Variants of a minibinder for a bacterial acyltransferase

The target is 1-acyl-sn-glycerol-3-phosphate acyltransferase from Bacillota.

Target sequence: MLYKVIRQLFAWIFQIFYRWDVQGRENLPDEGAFLLCANHISWWDPPLMGAVTSRTVRFMAKEELFKIPVFGKILPKVNAFPVKRDSADRRAIKTALDTLKSGGVVGIFPEGTRSKTDDLLPPQAGVGLIAVKSEAPVVPAAIVGPYKLFRPIQVRIGKPMTFPQHYGTRVKAEHLEDTAQKIMEEIGRLRKV

Starting binder sequence: SDEEKERIAQSLEEMAENTGNEDVSLFLFVVAGIVRFETESLEQAREVARLGVEYLRRRLANN

Predicted structure:
Amino acid sequence: MLYKVIRQLFAWIFQIFYRWDVQGRENLPDEGAFLLCANHISWWDPPLMGAVTSRTVRFMAKEELFKIPVFGKILPKVNAFPVKRDSADRRAIKTALDTLKSGGVVGIFPEGTRSKTDDLLPPQAGVGLIAVKSEAPVVPAAIVGPYKLFRPIQVRIGKPMTFPQHYGTRVKAEHLEDTAQKIMEEIGRLRKV
Amino acid sequence: SDEEKERIAQSLEEMAENTGNEDVSLFLFVVAGIVRFETESLEQAREVARLGVEYLRRRLANN
Repeated sequence: MLYKVIRQLFAWIFQIFYRWDVQGRENLPDEGAFLLCANHISWWDPPLMGAVTSRTVRFMAKEELFKIPVFGKILPKVNAFPVKRDSADRRAIKTALDTLKSGGVVGIFPEGTRSKTDDLLPPQAGVGLIAVKSEAPVVPAAIVGPYKLFRPIQVRIGKPMTFPQHYGTRVKAEHLEDTAQKIMEEIGRLRKV
Repeated sequence: SDEEKERIAQSLEEMAENTGNEDVSLFLFVVAGIVRFETESLEQAREVARLGVEYLRRRLANN
């Protein structure tokens, strides 16, 4: 299955049924590795974030999403890979780092789970690790919901972020937490615009 | 009413399984999921199904 065809099908779905409103597409790099980080409010989030860019995005998505019938058929076709709930999933982190090393794009929801409220959840430590170890730019994005049929879903894509103060040194937990927190703060800012 | 929405979703899934086109199949499975999990009424479910099938018909007719 061609990724571009699937991306186009979902672009039509979001346009027809969810009246998507995407701002800041120009902030997405045309080439080179980057980490696309968004808040997580629905099982629609990976296909939405894949549809907003021409780049092929490999998503780190919660394992439970693969068990939902609709998403179970579409998530693998868009190269999403599962991550175990509430753990430092070494395999998922390795996959993300390998993808970024090869110049690919990785999508991550730093909250690690869908927020059940309008509030952002604290970020998982893995997002900081991937950002620092890969040295790839982080593109923050805000998904402003809810997903309601025939009502707009908004996506706001921010400018790329880098963390050179943490690159190339021995990784400490406080550096990873600082990185993850800064990413979440920018997502929070974008949600309020 | 949930039983009627389920029948609509199953009809869309049957169409998806019987097509020889993987892209059409995927689209129809997604529309069926929207009917089943995202609609709040039978009227809304029928409108989703109608729009999905109509859109697909127009795209295929332009081939």

Every structure and effect described here is computed rather than measured, resting on a model's assessment of the predicted interface.

What does F27L+I34V do to the starting binder? In its second helix, F27 rests against target L9 and I13, and I34 against target F17, W44 and L149. The pair is predicted to destabilize the complex greatly, so the start remains the parent sequence, on which further edits are made. No reliable binding mode emerges. Both side chains shrink and may cover less hydrophobic surface, but their effects cannot be separated.

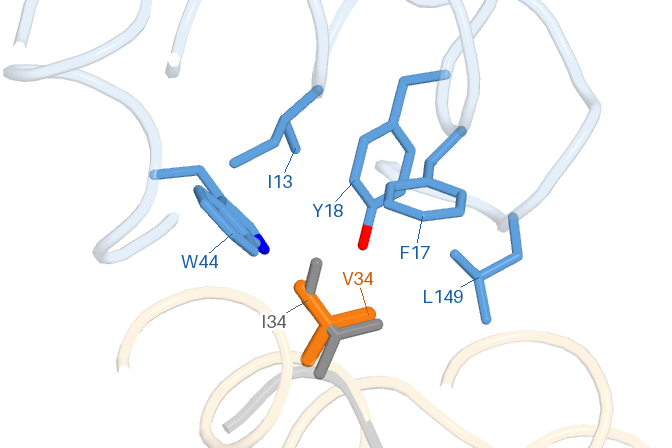
I34V near target F17, W44 and L149, with the old side chain gray, the new one orange and target residues blue. Only one of the repeated predictions is pictured each time, with dashes for its possible hydrogen bonds; some don't hold up in repeat predictions, and the text doesn't count them.

How does Y55R fare in the binder's third helix? Y55 lies against target W12 and I16 and hydrogen bonds to W12. This variant is predicted to destabilize the complex severely and is dropped. The binder cannot be placed with confidence, suggesting that this parent sequence depends on the tyrosine's packing or hydrogen bond.

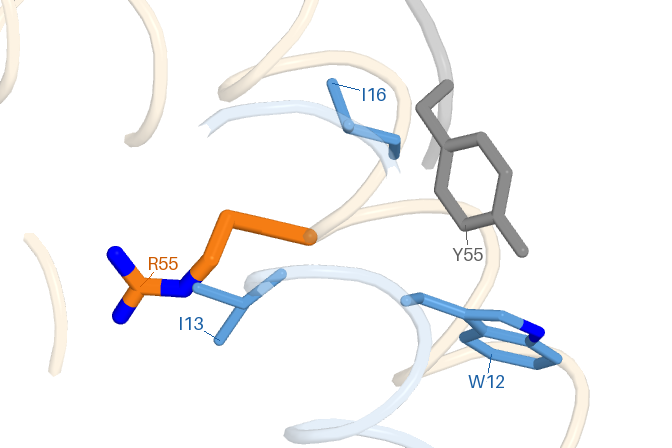
Y55R laid onto the parent's pose, beside target W12, I13 and I16.

What follows from V30Y, where the binder's valine meets target F10, I13 and W44? A large destabilization is predicted, and valine stays. The new contacts are uncertain, but a bulky ring with a polar hydroxyl may fit poorly in a nonpolar space that accommodates valine.

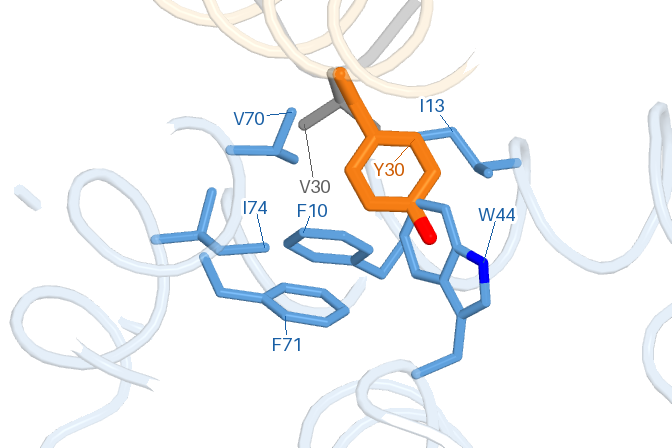
V30Y overlaid on the parent's pose, with target F10, I13 and W44.

What happens with D23L+R59Y? Binder D23 touches target V5, while binder R59 touches target W12. Together the edits are predicted to stabilize the complex, and this variant becomes the parent sequence. L23 reaches target V5, L9 and W12, and Y59 stays on W12. Binder F27, V30 and I34 gain contacts with target I16, L9 and I13 respectively, although binder E38 loses its hydrogen bond to target Y18 and its contact with L149. Replacing charges with leucine and an aromatic ring plausibly suits this greasy surface, though neither edit can take the credit alone.

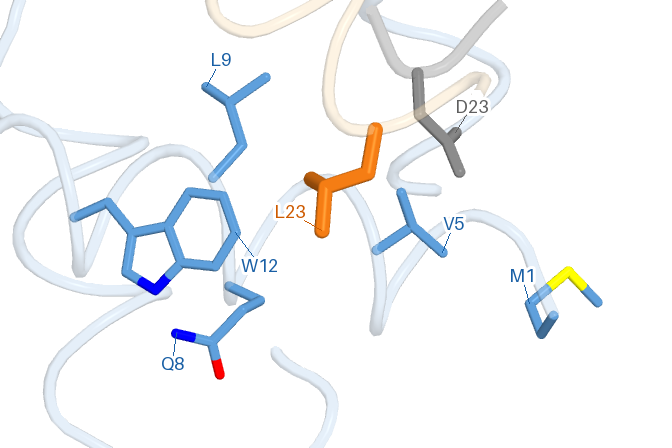
D23L beside target V5, Q8, L9 and W12.

How does the new parent sequence respond to V48W+Y55V? Binder V48 sits against target F17, L149 and F150, and binder Y55 against target W12 and I16. The combination is predicted to destabilize the complex strongly and is set aside. With no dependable structure, crowding by tryptophan and lost reach at binder position 55 are both possible explanations.

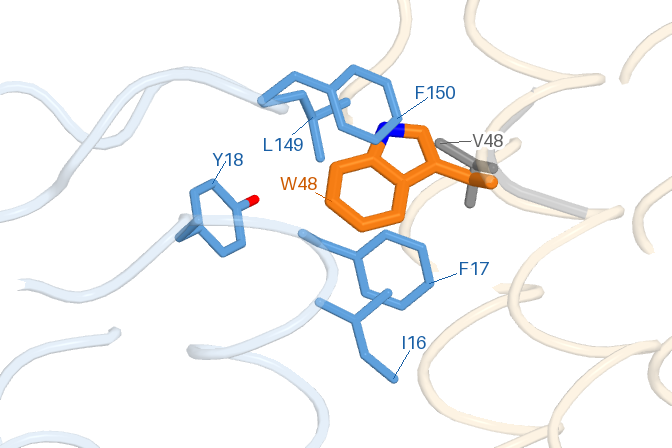
V48W placed on the parent's pose, among target F17, L149 and F150.

What is the effect of L26M+T39R? Binder L26 contacts target L9, while T39, in a binder loop, only grazes target L149. The prediction is a much less stable complex, so neither edit is kept. The binder's placement becomes uncertain. Methionine may pack less neatly than leucine, or arginine may be unwelcome near target K148, but the pair leaves the cause open.

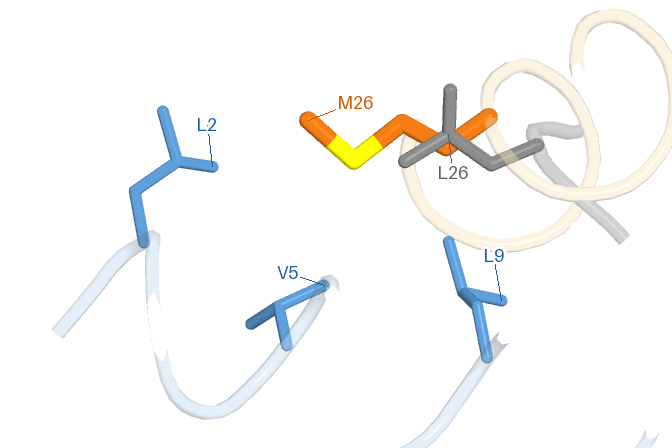
L26M with target L2, V5 and L9.

What about L26F+V30F? Both original binder residues touch target L9, and V30 also meets target I13. These edits are predicted to destabilize the complex greatly, leaving the parent sequence as it is. No clear arrangement is found, perhaps because two rings a helical turn apart are too bulky to lie against the target helix.

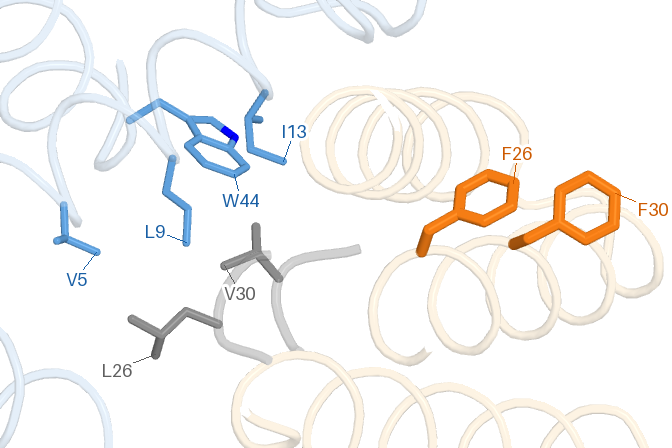
L26F+V30F superimposed on the parent's pose, near target V5, L9, I13 and W44.

Does E22L make a difference, given that binder E22 has no consistent contact with the target? Predicted stability is essentially unchanged, and the edit is not carried forward. L22 does reach target V5, but this contact may be too peripheral to count for much alone.

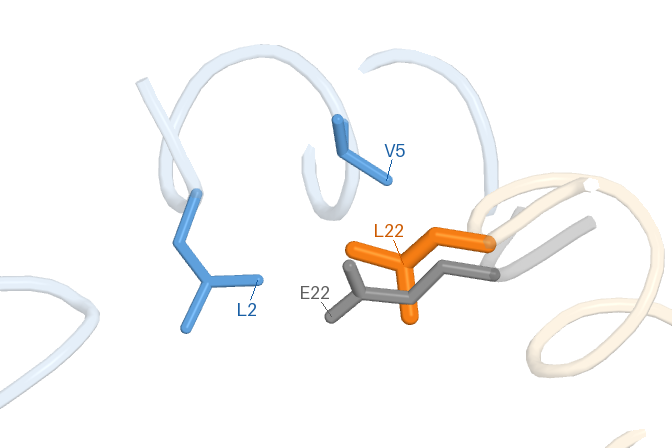
E22L near target L2 and V5.

What does adding a hydroxyl through F27Y do? In this parent sequence, binder F27 lies against target W12, I13 and I16. The edit is predicted to destabilize the complex, so phenylalanine remains. Y27 keeps target I13 and picks up L9, but leaves W12 and I16. A hydroxyl is costly to bury without a hydrogen bond partner, which may explain the shifted packing.

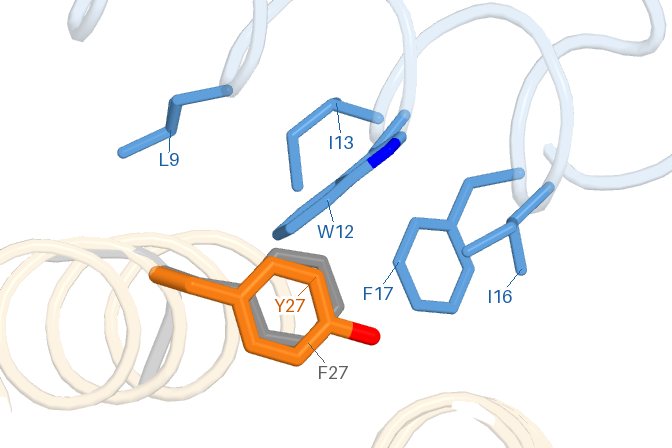
F27Y among target L9, W12, I13 and I16.

How does Y55R fare now that the binder carries L23 and Y59? Here Y55 leans on target W12 and I16. This time the edit is predicted to stabilize the complex, and it enters the parent sequence. R55 keeps both contacts, while binder T39 gains target L149, binder L51 gains target I16, and binder F27 loses I16. Arginine can lay its long chain along hydrophobic groups and its charged tip against an aromatic ring. The earlier pair of edits may make this worthwhile by securing target W12 or removing the neighboring positive charge at binder position 59. The same edit can thus have opposite predicted effects in different backgrounds.

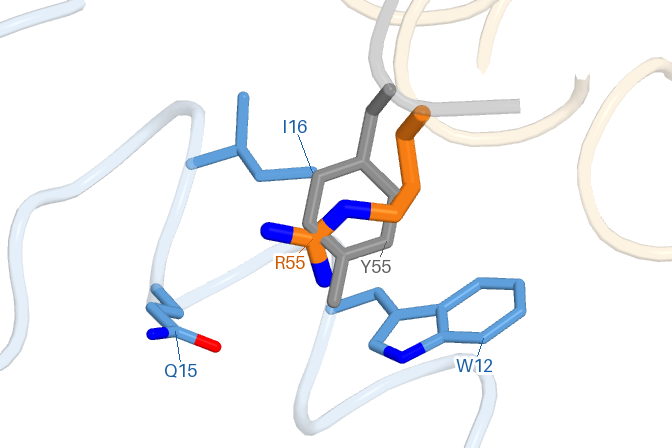
Y55R beside target W12, Q15 and I16.

What comes of R55T, which replaces the binder arginine spanning target W12 and I16? Destabilization is predicted, and arginine is retained. T55 touches only target I16, probably because threonine is too short to reach W12 as well.

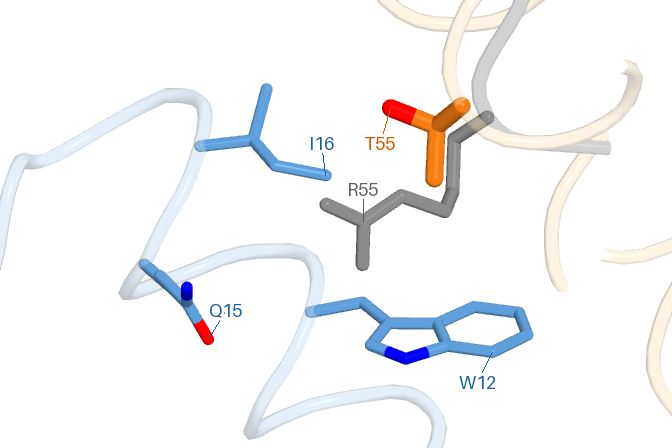
R55T with target W12, Q15 and I16.

Where does V30M+V48F lead? Binder V30 now nestles against target F10, I13 and W44, and binder V48 against target F17, L149 and F150. The variant is predicted to destabilize the complex severely, so both valines stay. Its contacts cannot be trusted. Overfilling would fit every enlargement tried at these positions, although position 48 is never edited alone.

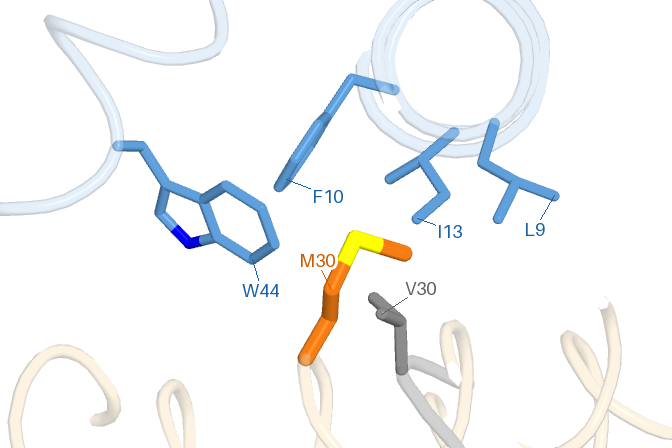
V30M near target L9, F10, I13 and W44.

What results from E38L+R55K? Binder E38 touches target L149, and binder R55 covers target W12 and I16. A large loss of stability is predicted, and the variant is discarded. There is no reliable pose to explain why. Lysine keeps the charge but lacks arginine's flat tip, while leucine removes a carboxylate able to hydrogen bond to target Y18, and either could matter.

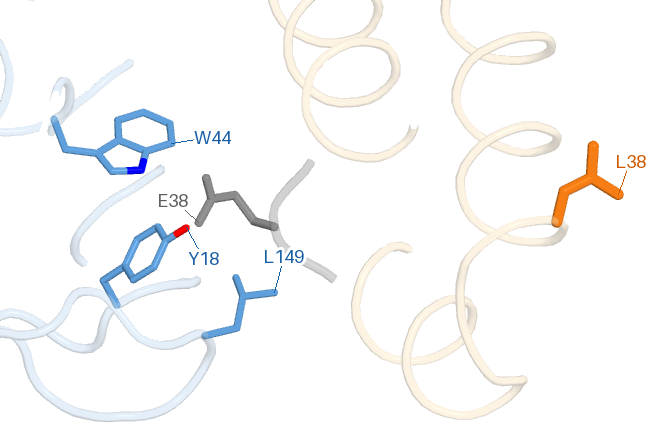
E38L laid onto the parent's pose, beside target Y18, W44 and L149.

What does L26F do by itself, where the binder's leucine meets target L9? It is predicted to destabilize the complex greatly, and leucine stays. The model finds no convincing placement. This edit needs no accompanying change at binder position 30 to do harm, which suggests that a rigid ring is the wrong shape here.

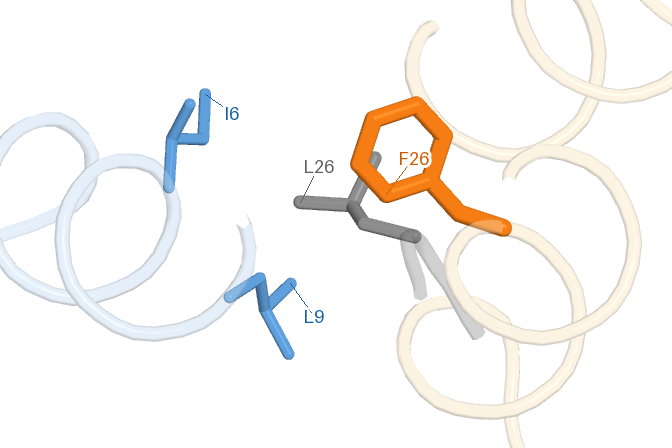
L26F next to target I6 and L9.

How does E22L+T39A turn out? Binder E22 just brushes target L2, and binder T39 rests on target L149. The pair is predicted to stabilize the complex and is carried into the parent sequence. L22 contacts target V5, A39 only skims target L149, and binder L23 gains target Q8. Since E22L alone is neutral in an earlier background, the benefit could come from alanine, from the combination, or from the presence of binder R55. The contacts do not settle it.

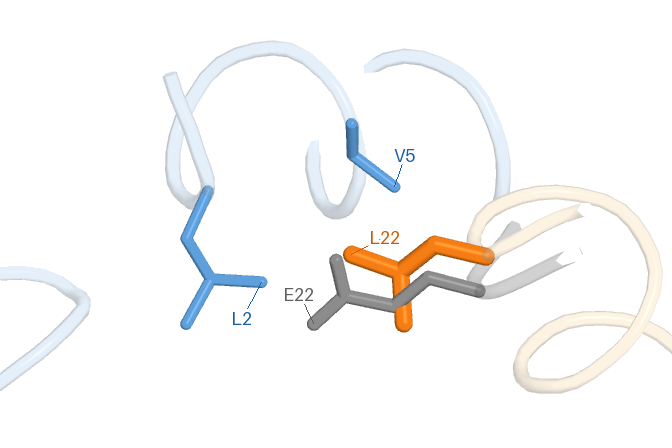
E22L beside target L2 and V5.

Does R46K matter, at a position in the binder's third helix with no lasting target contact? The edit is predicted to leave stability about the same and is not adopted. K46 likewise makes no regular contact, and binder V30 loses target F10 at no evident cost. Keeping the charge at a site outside the interface probably changes little.

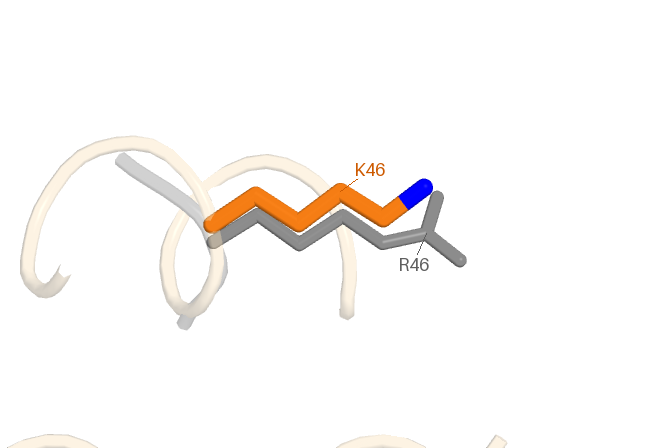
R46K, with no target residue close enough to be drawn.

The best design overall carries D23L+R59Y, Y55R and E22L+T39A. Its interface is modelled with confidence, and its complex is predicted to be far more stable than that of the starting binder.

Final binder sequence: SDEEKERIAQSLEEMAENTGNLLVSLFLFVVAGIVRFEAESLEQAREVARLGVERLRRYLANN

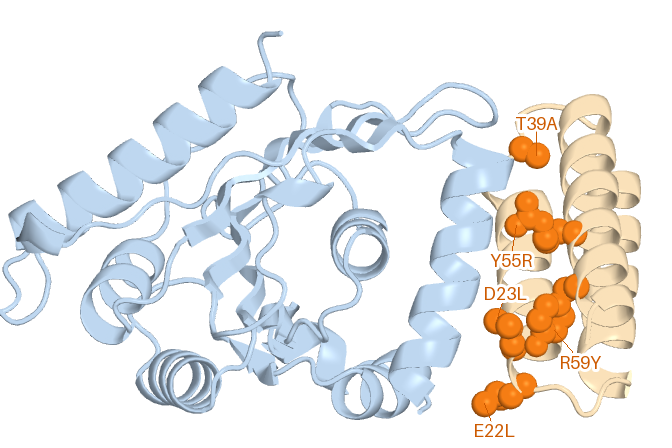
The whole final complex, with the target pale blue, the binder pale orange and side chains that differ from the start as orange spheres.

The predictions favor a binder that covers the target's hydrophobic helix, from V5 to F17, with closely fitting nonpolar side chains. On the binder's second helix, leucines at 22, 23 and 26 cover target V5 and L9 between them, while F27, V30 and I34 continue across target I13 toward F17 and W44. On the third helix, V48 and L51 meet target F150 and nearby hydrophobic residues. Target W12 is well served by binder Y59 together with the long R55, though that arginine is favored only with D23L+R59Y in place. Polar contacts complete the site, with binder E38 hydrogen bonding to target Y18 and binder E40 forming a salt bridge with target K148, and a small alanine suffices between them.

The predictions argue against aromatic rings at binder positions 26 and 30, a hydroxyl on the ring at 27, and a short side chain at 55. Enlarging 48, shrinking 27 and 34, and introducing M26, L38, R39 or K55 also look risky, although that evidence comes only from paired edits.